Binding to a helical face of Leishmania KMP-11C

An aspartate lay beside a run of leucines and phenylalanines on a helical face of kinetoplastid membrane protein 11C from Leishmania infantum. This face was the target of a 67-residue minibinder. A model that predicts structures generated every complex and binding outcome described here, and none was measured.

Target sequence: MATTYEEFSAKLDRLDEEFNRKMQEQNAKFFADKPDESTLSPEMKEHYEKFERMIREHTEKFNKKMHEHSEHFKQKFAELLEQQKAAQYPSK

Starting binder: MSEIKKLAEKILKIVEEYPDNLDLKKIKFRVEYVLEKAEKEKDDEALILYLEYLLDFAEDEAEEINQ

Co-folded model of the target and the binder:
Amino acid sequence: MATTYEEFSAKLDRLDEEFNRKMQEQNAKFFADKPDESTLSPEMKEHYEKFERMIREHTEKFNKKMHEHSEHFKQKFAELLEQQKAAQYPSK
Amino acid sequence: MSEIKKLAEKILKIVEEYPDNLDLKKIKFRVEYVLEKAEKEKDDEALILYLEYLLDFAEDEAEEINQ
Repeated sequence: MATTYEEFSAKLDRLDEEFNRKMQEQNAKFFADKPDESTLSPEMKEHYEKFERMIREHTEKFNKKMHEHSEHFKQKFAELLEQQKAAQYPSK
Repeated sequence: MSEIKKLAEKILKIVEEYPDNLDLKKIKFRVEYVLEKAEKEKDDEALILYLEYLLDFAEDEAEEINQ
């Protein structure tokens, strides 16, 4: 019972960390096709930099939102396990 | 495996309903990765719970879009 919750919690955290790294890889691939900076006007260079920053900031906010949901979901799972323990050890 | 596919399909239906939403595109990416992990790992229970968590997120996001 306690091992199941701890294993579940560790697995969720590990998956989130793996997804953070994978997201960084996908962002890098997405931006690999942008034009060489030496061929861009200053205005176009600024637009690409602003867009890249926006994507990075959205990714960070999304990951924080995911982490907050993860903590709430873990708490719900812990409450469910406590209810199952009470049912498993019935009092008369 | 079939429970994982059922959950993934539910999530992906929500994503397809809002194809321009960036949060749901990121959820889609995570679902696809979970499906890949399910083929390599034998711990389906944790992946099922992770997909239930992703589904909860996707449903909340869809509700906000409709408000």

The aspartate, target D16, initially met binder R30 and Y50. Around it, the binder's second helix lay across target F19, M23, H58 and F62, while its third reached target F8, L12, M66 and F73. Each design was made from the best one so far, called the parent, and compared with it.

Design 1. E52V replaced a third-helix glutamate that only grazed target F73. For this variant, the predicted strength of binding persisted, and the parent was kept. The valine settled against F73, but this added nonpolar contact apparently counted for little.

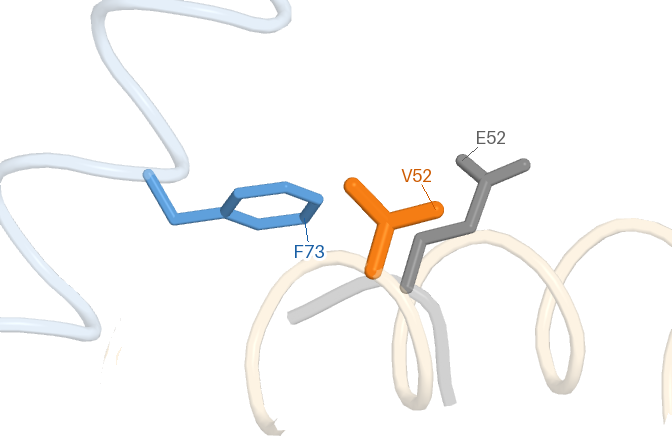
E52V beside target F73, with the old side chain gray, the new one orange and the target's residues blue. The close-ups each come from a single predicted structure, whose polar contacts are dashed; some don't hold up in repeat predictions, and the text doesn't count them.

Design 2. K26Y+R30Y+Y33F changed the second helix, where K26 had hydrogen-bonded to target H58 and T59, R30 had paired with target D16, and Y33 had touched target F19. The predicted affinity improved greatly, and this variant became the parent. Y26 lay against target M23, H58 and F62 and kept the bond to T59. Y30 spanned target F19, M23, F62 and M66, while F33 met target F19, K22 and M23. Aromatic rings probably suited this largely nonpolar surface, although this design could not apportion the credit.

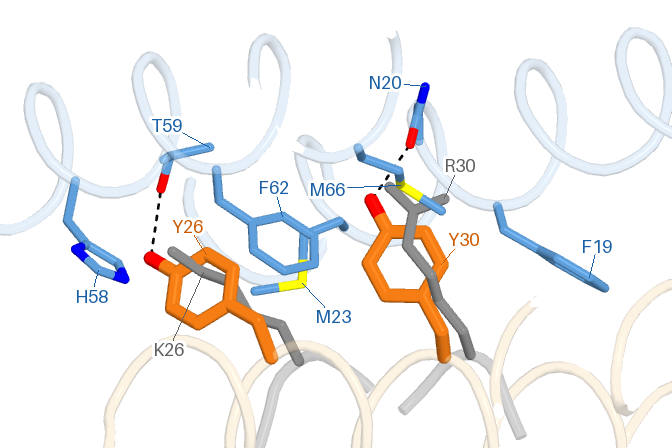
R30Y and K26Y among target F19, M23, H58, T59, F62 and M66.

Design 3. D56S removed a third-helix aspartate that touched target F73 and formed a salt bridge with target K76. Of the two, the parent was predicted to be much the better binder, and it was retained. Serine still touched F73 but offered K76 no charge, which suggested that the ion pair mattered in this pose.

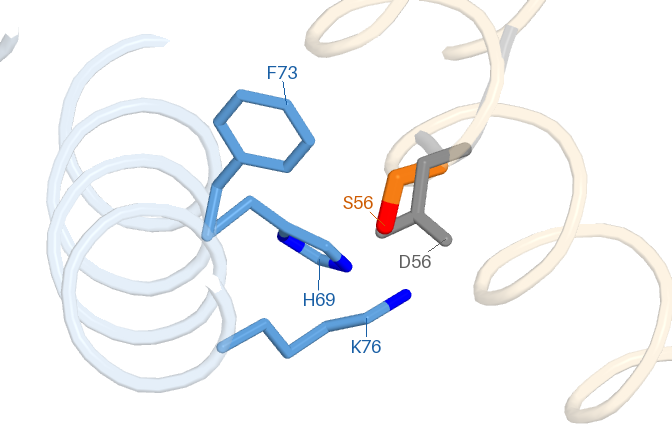
D56S near target H69, F73 and K76.

Design 4. Y53N+D56E+F57W altered the third helix. Y53 had contacted target L12, M66, H69, S70 and F73, D56 had paired with target K76, and F57 had covered target F62, K65, M66 and H69. The model suggested that these mutations left affinity far lower than before, and they were dropped. The binder could not be placed reliably. Losing the broad tyrosine contact was one possible cause, but no mutation could be singled out.

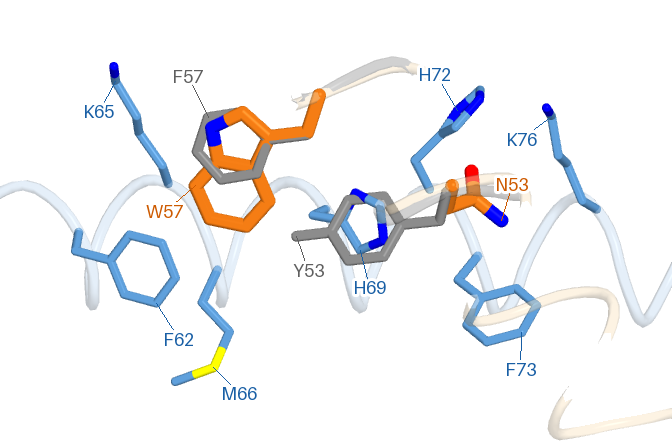
Y53N and F57W near target F62, K65, M66, H69 and F73, with the parent laid onto the new pose.

Design 5. L22M+Y50K+D56E involved both contacting helices. L22 had touched target H58, Y50 had rested on target L12, L15 and F19 while hydrogen-bonding to D16, and D56 had paired with target K76. The predicted strength of binding grew, and all three mutations were carried forward. In a shifted pose, K50 formed a salt bridge with target D16 and hydrogen bonds to target H69, S70 and the M66 backbone. M22 stayed on target H58, while E56 had no lasting partner. The lysine's link between two target helices plausibly contributed, though it was not tested alone here.

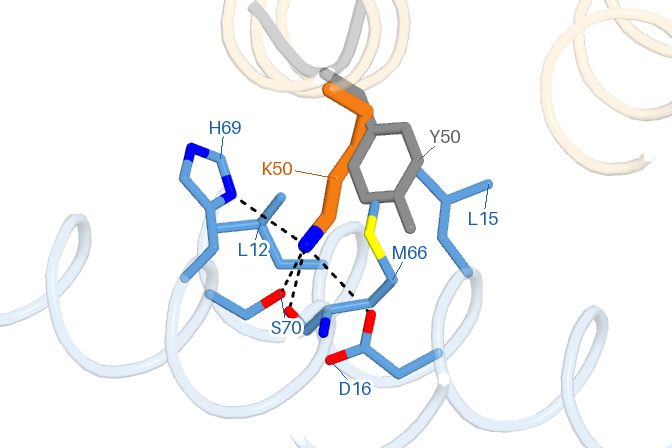
Y50K among target L12, L15, D16, M66, H69 and S70, with the parent laid onto the new pose.

Design 6. L49W enlarged a third-helix leucine that touched target F8, L12, H69 and F73. The computed affinity held steady, so the parent stayed. Tryptophan kept F8 and F73 and reached target K76, F77 and L80, but binder K50 lost its hold on target H69. Gains and losses may have cancelled.

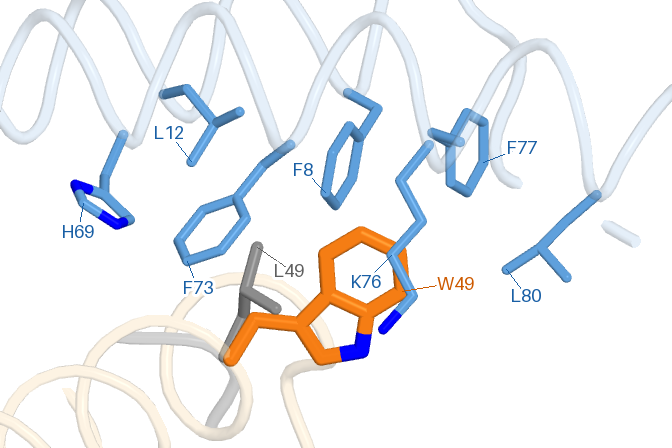
L49W among target F8, L12, H69, F73, K76, F77 and L80.

Design 7. K50Y restored tyrosine in place of the lysine that linked target D16 to M66, H69 and S70. Between parent and variant, the better predicted binder was by far the parent, which was kept. No dependable pose emerged. Tyrosine had served in earlier parents, so the apparent need for a positive charge here probably depended on the accompanying binder residues M22 and E56.

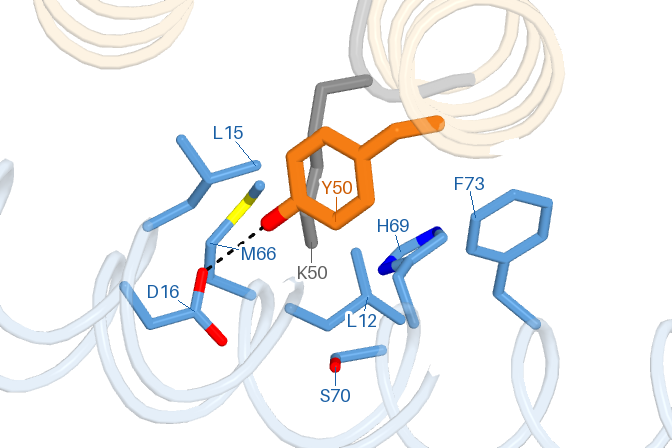
K50Y near target L12, L15, D16, M66, H69 and S70.

Design 8. Y26F removed the hydroxyl from a second-helix tyrosine that now hydrogen-bonded to target T59 and the I55 backbone. The model put affinity far lower than before, and the mutation was discarded. The complex was too uncertain for contacts to be read. Since only the hydroxyl differed, its hydrogen bonding probably helped to fix this end of the helix.

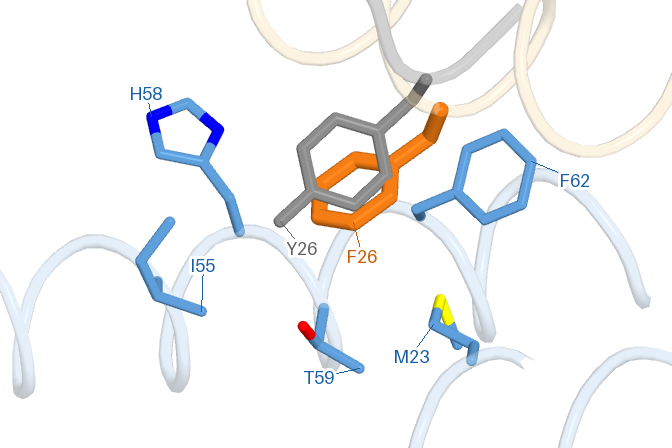
Y26F among target M23, I55, H58, T59 and F62.

Design 9. F29N+K50M+Y53K replaced a second-helix ring on target F19, K22, M23 and Q26, the lysine paired with target D16, and a tyrosine on target M66 and H69. The predicted strength of binding shrank sharply, and the parent remained. N29 touched only target F19, M50 lay against target L12 and L15, and K53 took over the salt bridge to D16. Supplying the charge from another position was apparently not enough in this combination.

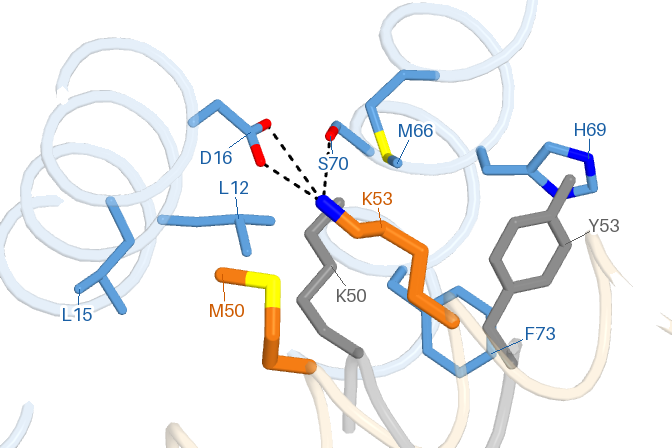
Y53K and K50M near target L12, L15, D16, M66, H69, S70 and F73.

Design 10. Y26K put lysine back where the tyrosine lay among target M23, I55, H58, T59 and F62. The modelled affinity declined steeply, and the parent was kept. Lysine hydrogen-bonded to H58 and T59 but not to the I55 backbone, and binder Y30 lost contact with target F62. Together with design 8, this implied that the position needed both a ring and a polar tip.

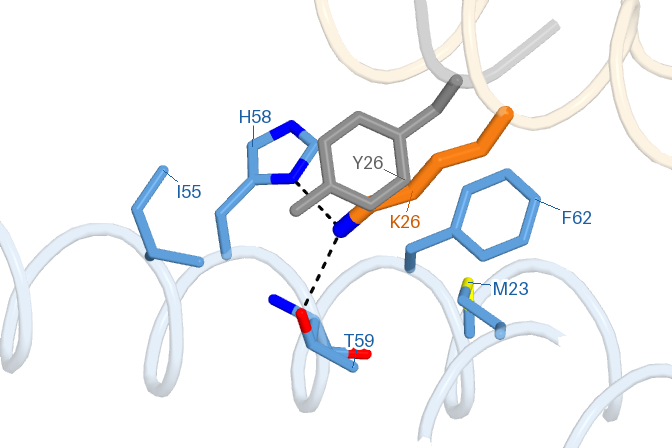
Y26K beside target M23, I55, H58, T59 and F62.

Design 11. F29N+E45T+Y53N replaced the ring on target F19, K22, M23 and Q26, a third-helix glutamate that skimmed the target's N-terminus, and the tyrosine on target M66 and H69. Neither parent nor variant was predicted to be the better binder, so the parent stayed. N29 retained target F19, T45 met target F8, and N53 touched target F73 and hydrogen-bonded to the H69 backbone. Both rings thus seemed replaceable, perhaps because the new contacts compensated.

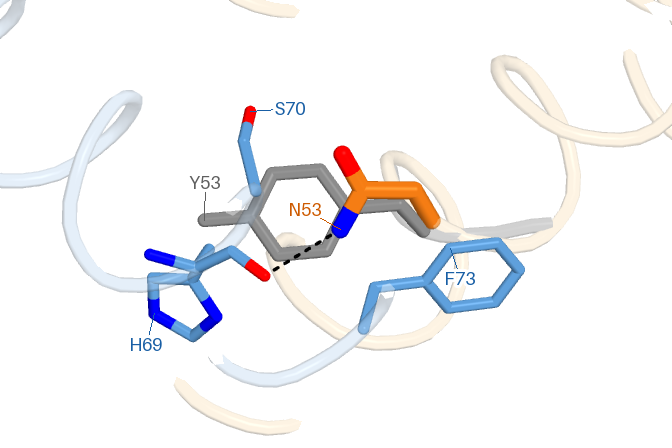
Y53N near target H69, S70 and F73, with the parent laid onto the new pose.

Design 12. M22L+F29M+L54Y changed the methionine on target H58, the ring over target F19, K22, M23 and Q26, and a third-helix leucine on target F62 and M66. The model suggested that this left affinity much lower, and the variant was set aside. L22 added target M54 and I55, M29 lost target K22, and Y54 kept the leucine's partners. Binder Y30 lost target F62, possibly through crowding by the new tyrosine, but the cause was not isolated.

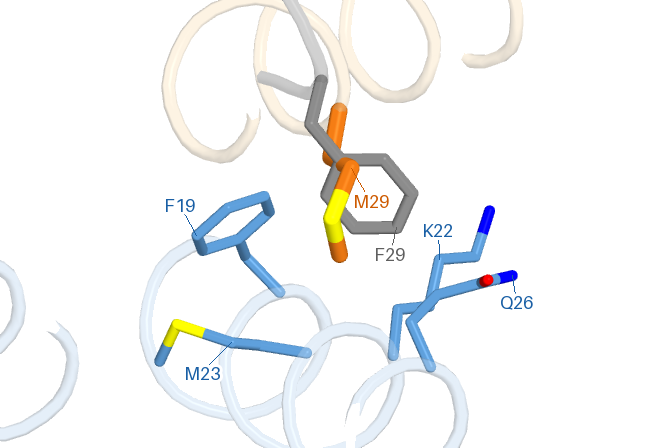
F29M against target F19, K22, M23 and Q26.

Design 13. M22L+Y26K+Y30R restored starting residues along the second helix. M22 had touched target H58, Y26 had bonded to target I55 and T59, and Y30 had covered target F19, F62 and M66. The computed strength of binding fell greatly, and the parent was retained. The model found no convincing arrangement. Y26K had been costly alone, so the effects of the other two mutations remained unclear.

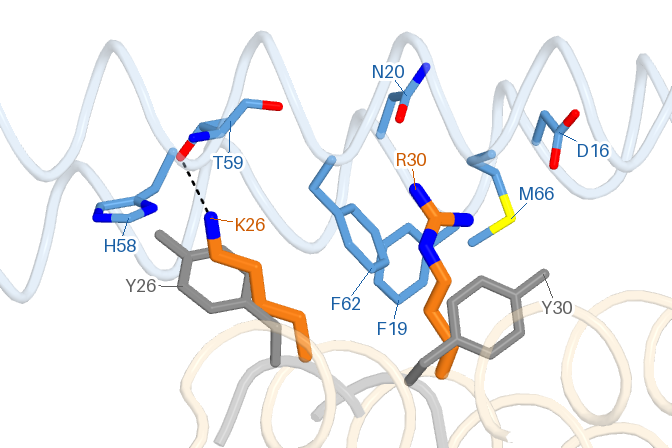
Y26K and Y30R near target D16, F19, H58, T59, F62 and M66.

Design 14. F33Y added a hydroxyl to the second-helix ring lying on target L15, E18, F19 and K22. The predicted affinity declined sharply, and phenylalanine was kept. Tyrosine hydrogen-bonded to E18 but lost L15 and F19. Satisfying the hydroxyl probably drew the ring away from its nonpolar partners.

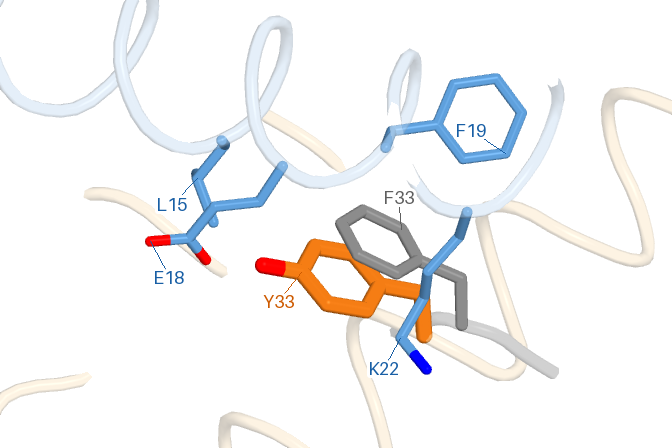
F33Y beside target L15, E18, F19 and K22.

Design 15. Y53K, now alone, replaced the third-helix tyrosine resting on target M66 and H69. Of the two, the parent was expected to bind far better, and it stayed. The variant had no trustworthy pose. Because asparagine had been tolerated in design 11, a second positive charge near binder K50 seemed a likelier cause than loss of the ring.

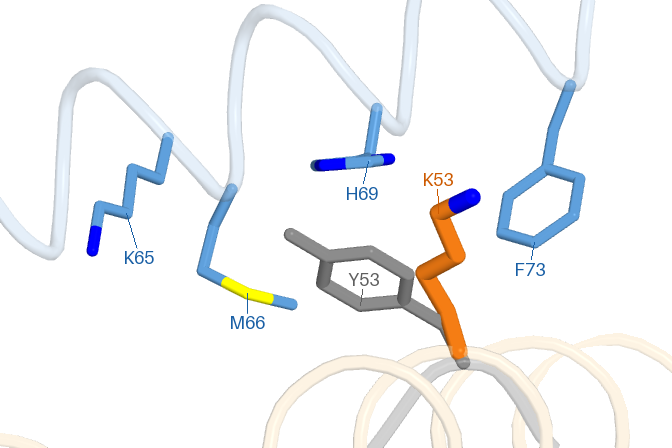
Y53K near target K65, M66, H69 and F73.

Design 16. F57W enlarged a third-helix ring that lay against target F62 and K65. The model suggested that it left affinity slightly higher than before, and the variant became the parent. Tryptophan met the same two residues, perhaps covering them a little more fully. The same mutation had been part of design 4, but with other changes and in an earlier parent.

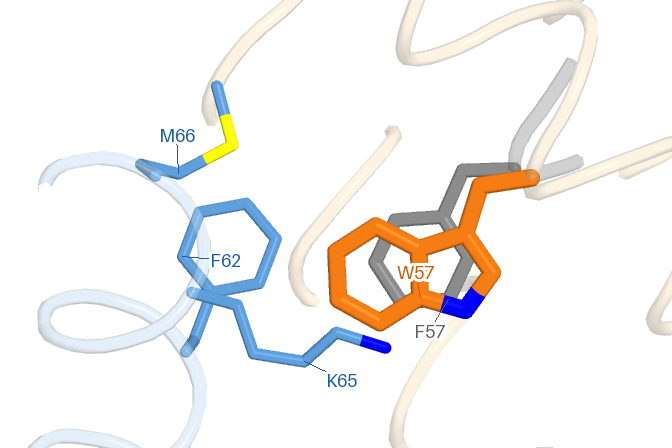
F57W beside target F62, K65 and M66.

Design 17. M22L+Y26F+Y30H changed the methionine on target H58, the tyrosine bonded to target I55 and T59, and the tyrosine over target F19, F62 and M66. The predicted strength of binding shrank greatly, and the parent was kept. L22 still touched target H58, F26 kept the ring's packing without its hydrogen bonds, and H30 no longer reached target M66. The missing hydroxyl at binder position 26 may have been enough to explain this, as in design 8.

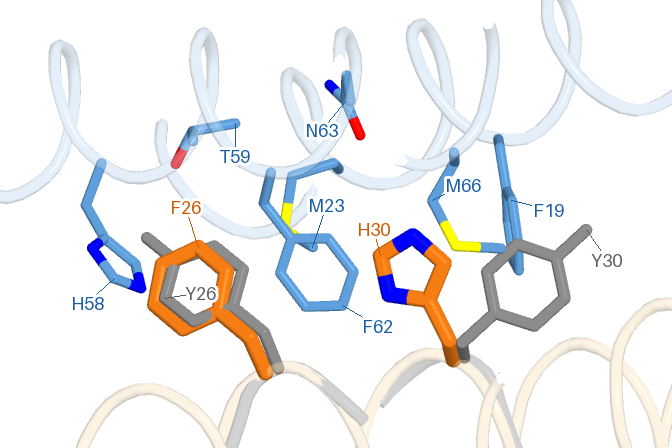
Y26F and Y30H among target F19, M23, H58, T59, F62 and M66.

Design 18. A46W replaced an alanine early in the third helix that touched target F8. The computed affinity declined greatly, and the parent remained. Tryptophan lay against target K11 and L15 instead, while binder L49 lost target L12 and H69. The bulky ring probably disturbed the close fit of this helix.

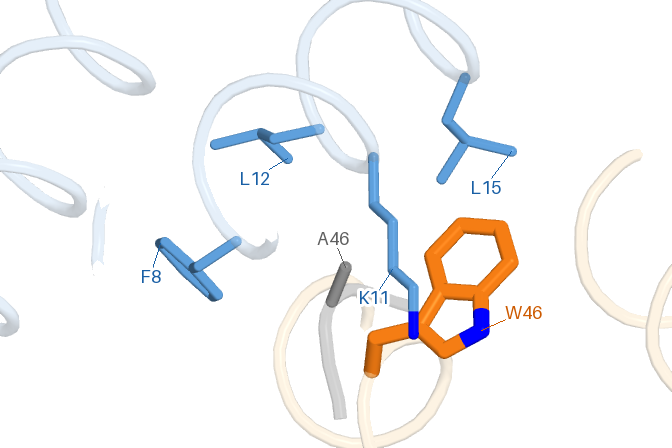
A46W near target F8, K11, L12 and L15.

The best binder in the predictions was design 16, which carried L22M+K26Y+R30Y+Y33F+Y50K+D56E+F57W. It was predicted to bind far better than the starting design, with moderate confidence in the modelled interface.

Final binder: MSEIKKLAEKILKIVEEYPDNMDLKYIKFYVEFVLEKAEKEKDDEALILKLEYLLEWAEDEAEEINQ

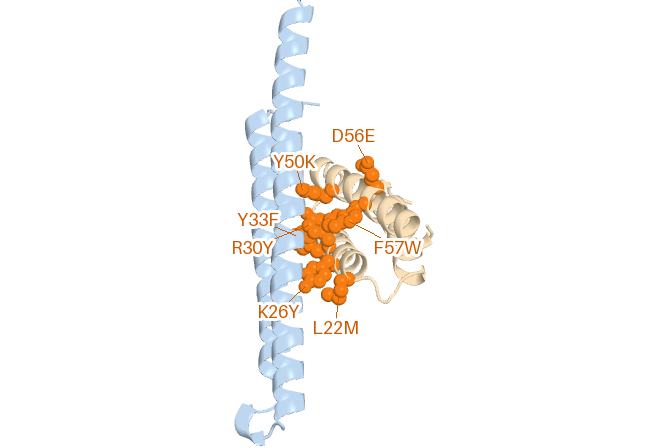
The final complex, with the target pale blue, the binder pale orange and the side chains that differ from the start as orange spheres.

The predictions favored an aromatic stripe along the binder's second helix. Position 26 called for tyrosine, with its ring on target M23, H58 and F62 and its hydroxyl at T59. Position 33 called for phenylalanine over target L15 and F19. Between them, binder Y30 covered target F19, F62 and M66, although it was never varied alone. On the third helix, the final pose favored lysine at 50 to join target D16 to H69 and S70, a small residue at 46 and, slightly, tryptophan at 57. Binder positions 49 and 52 tolerated substitution, as did 29, 45 and 53 in one combination.

The predictions disfavored removing the ring or hydroxyl at binder position 26, adding a hydroxyl at 33, placing a bulky ring at 46, giving up the lysine at 50 or introducing one at 53. Overall, they favored rings on the target's nonpolar surface, with polar groups placed where they could reach a partner without disturbing that packing.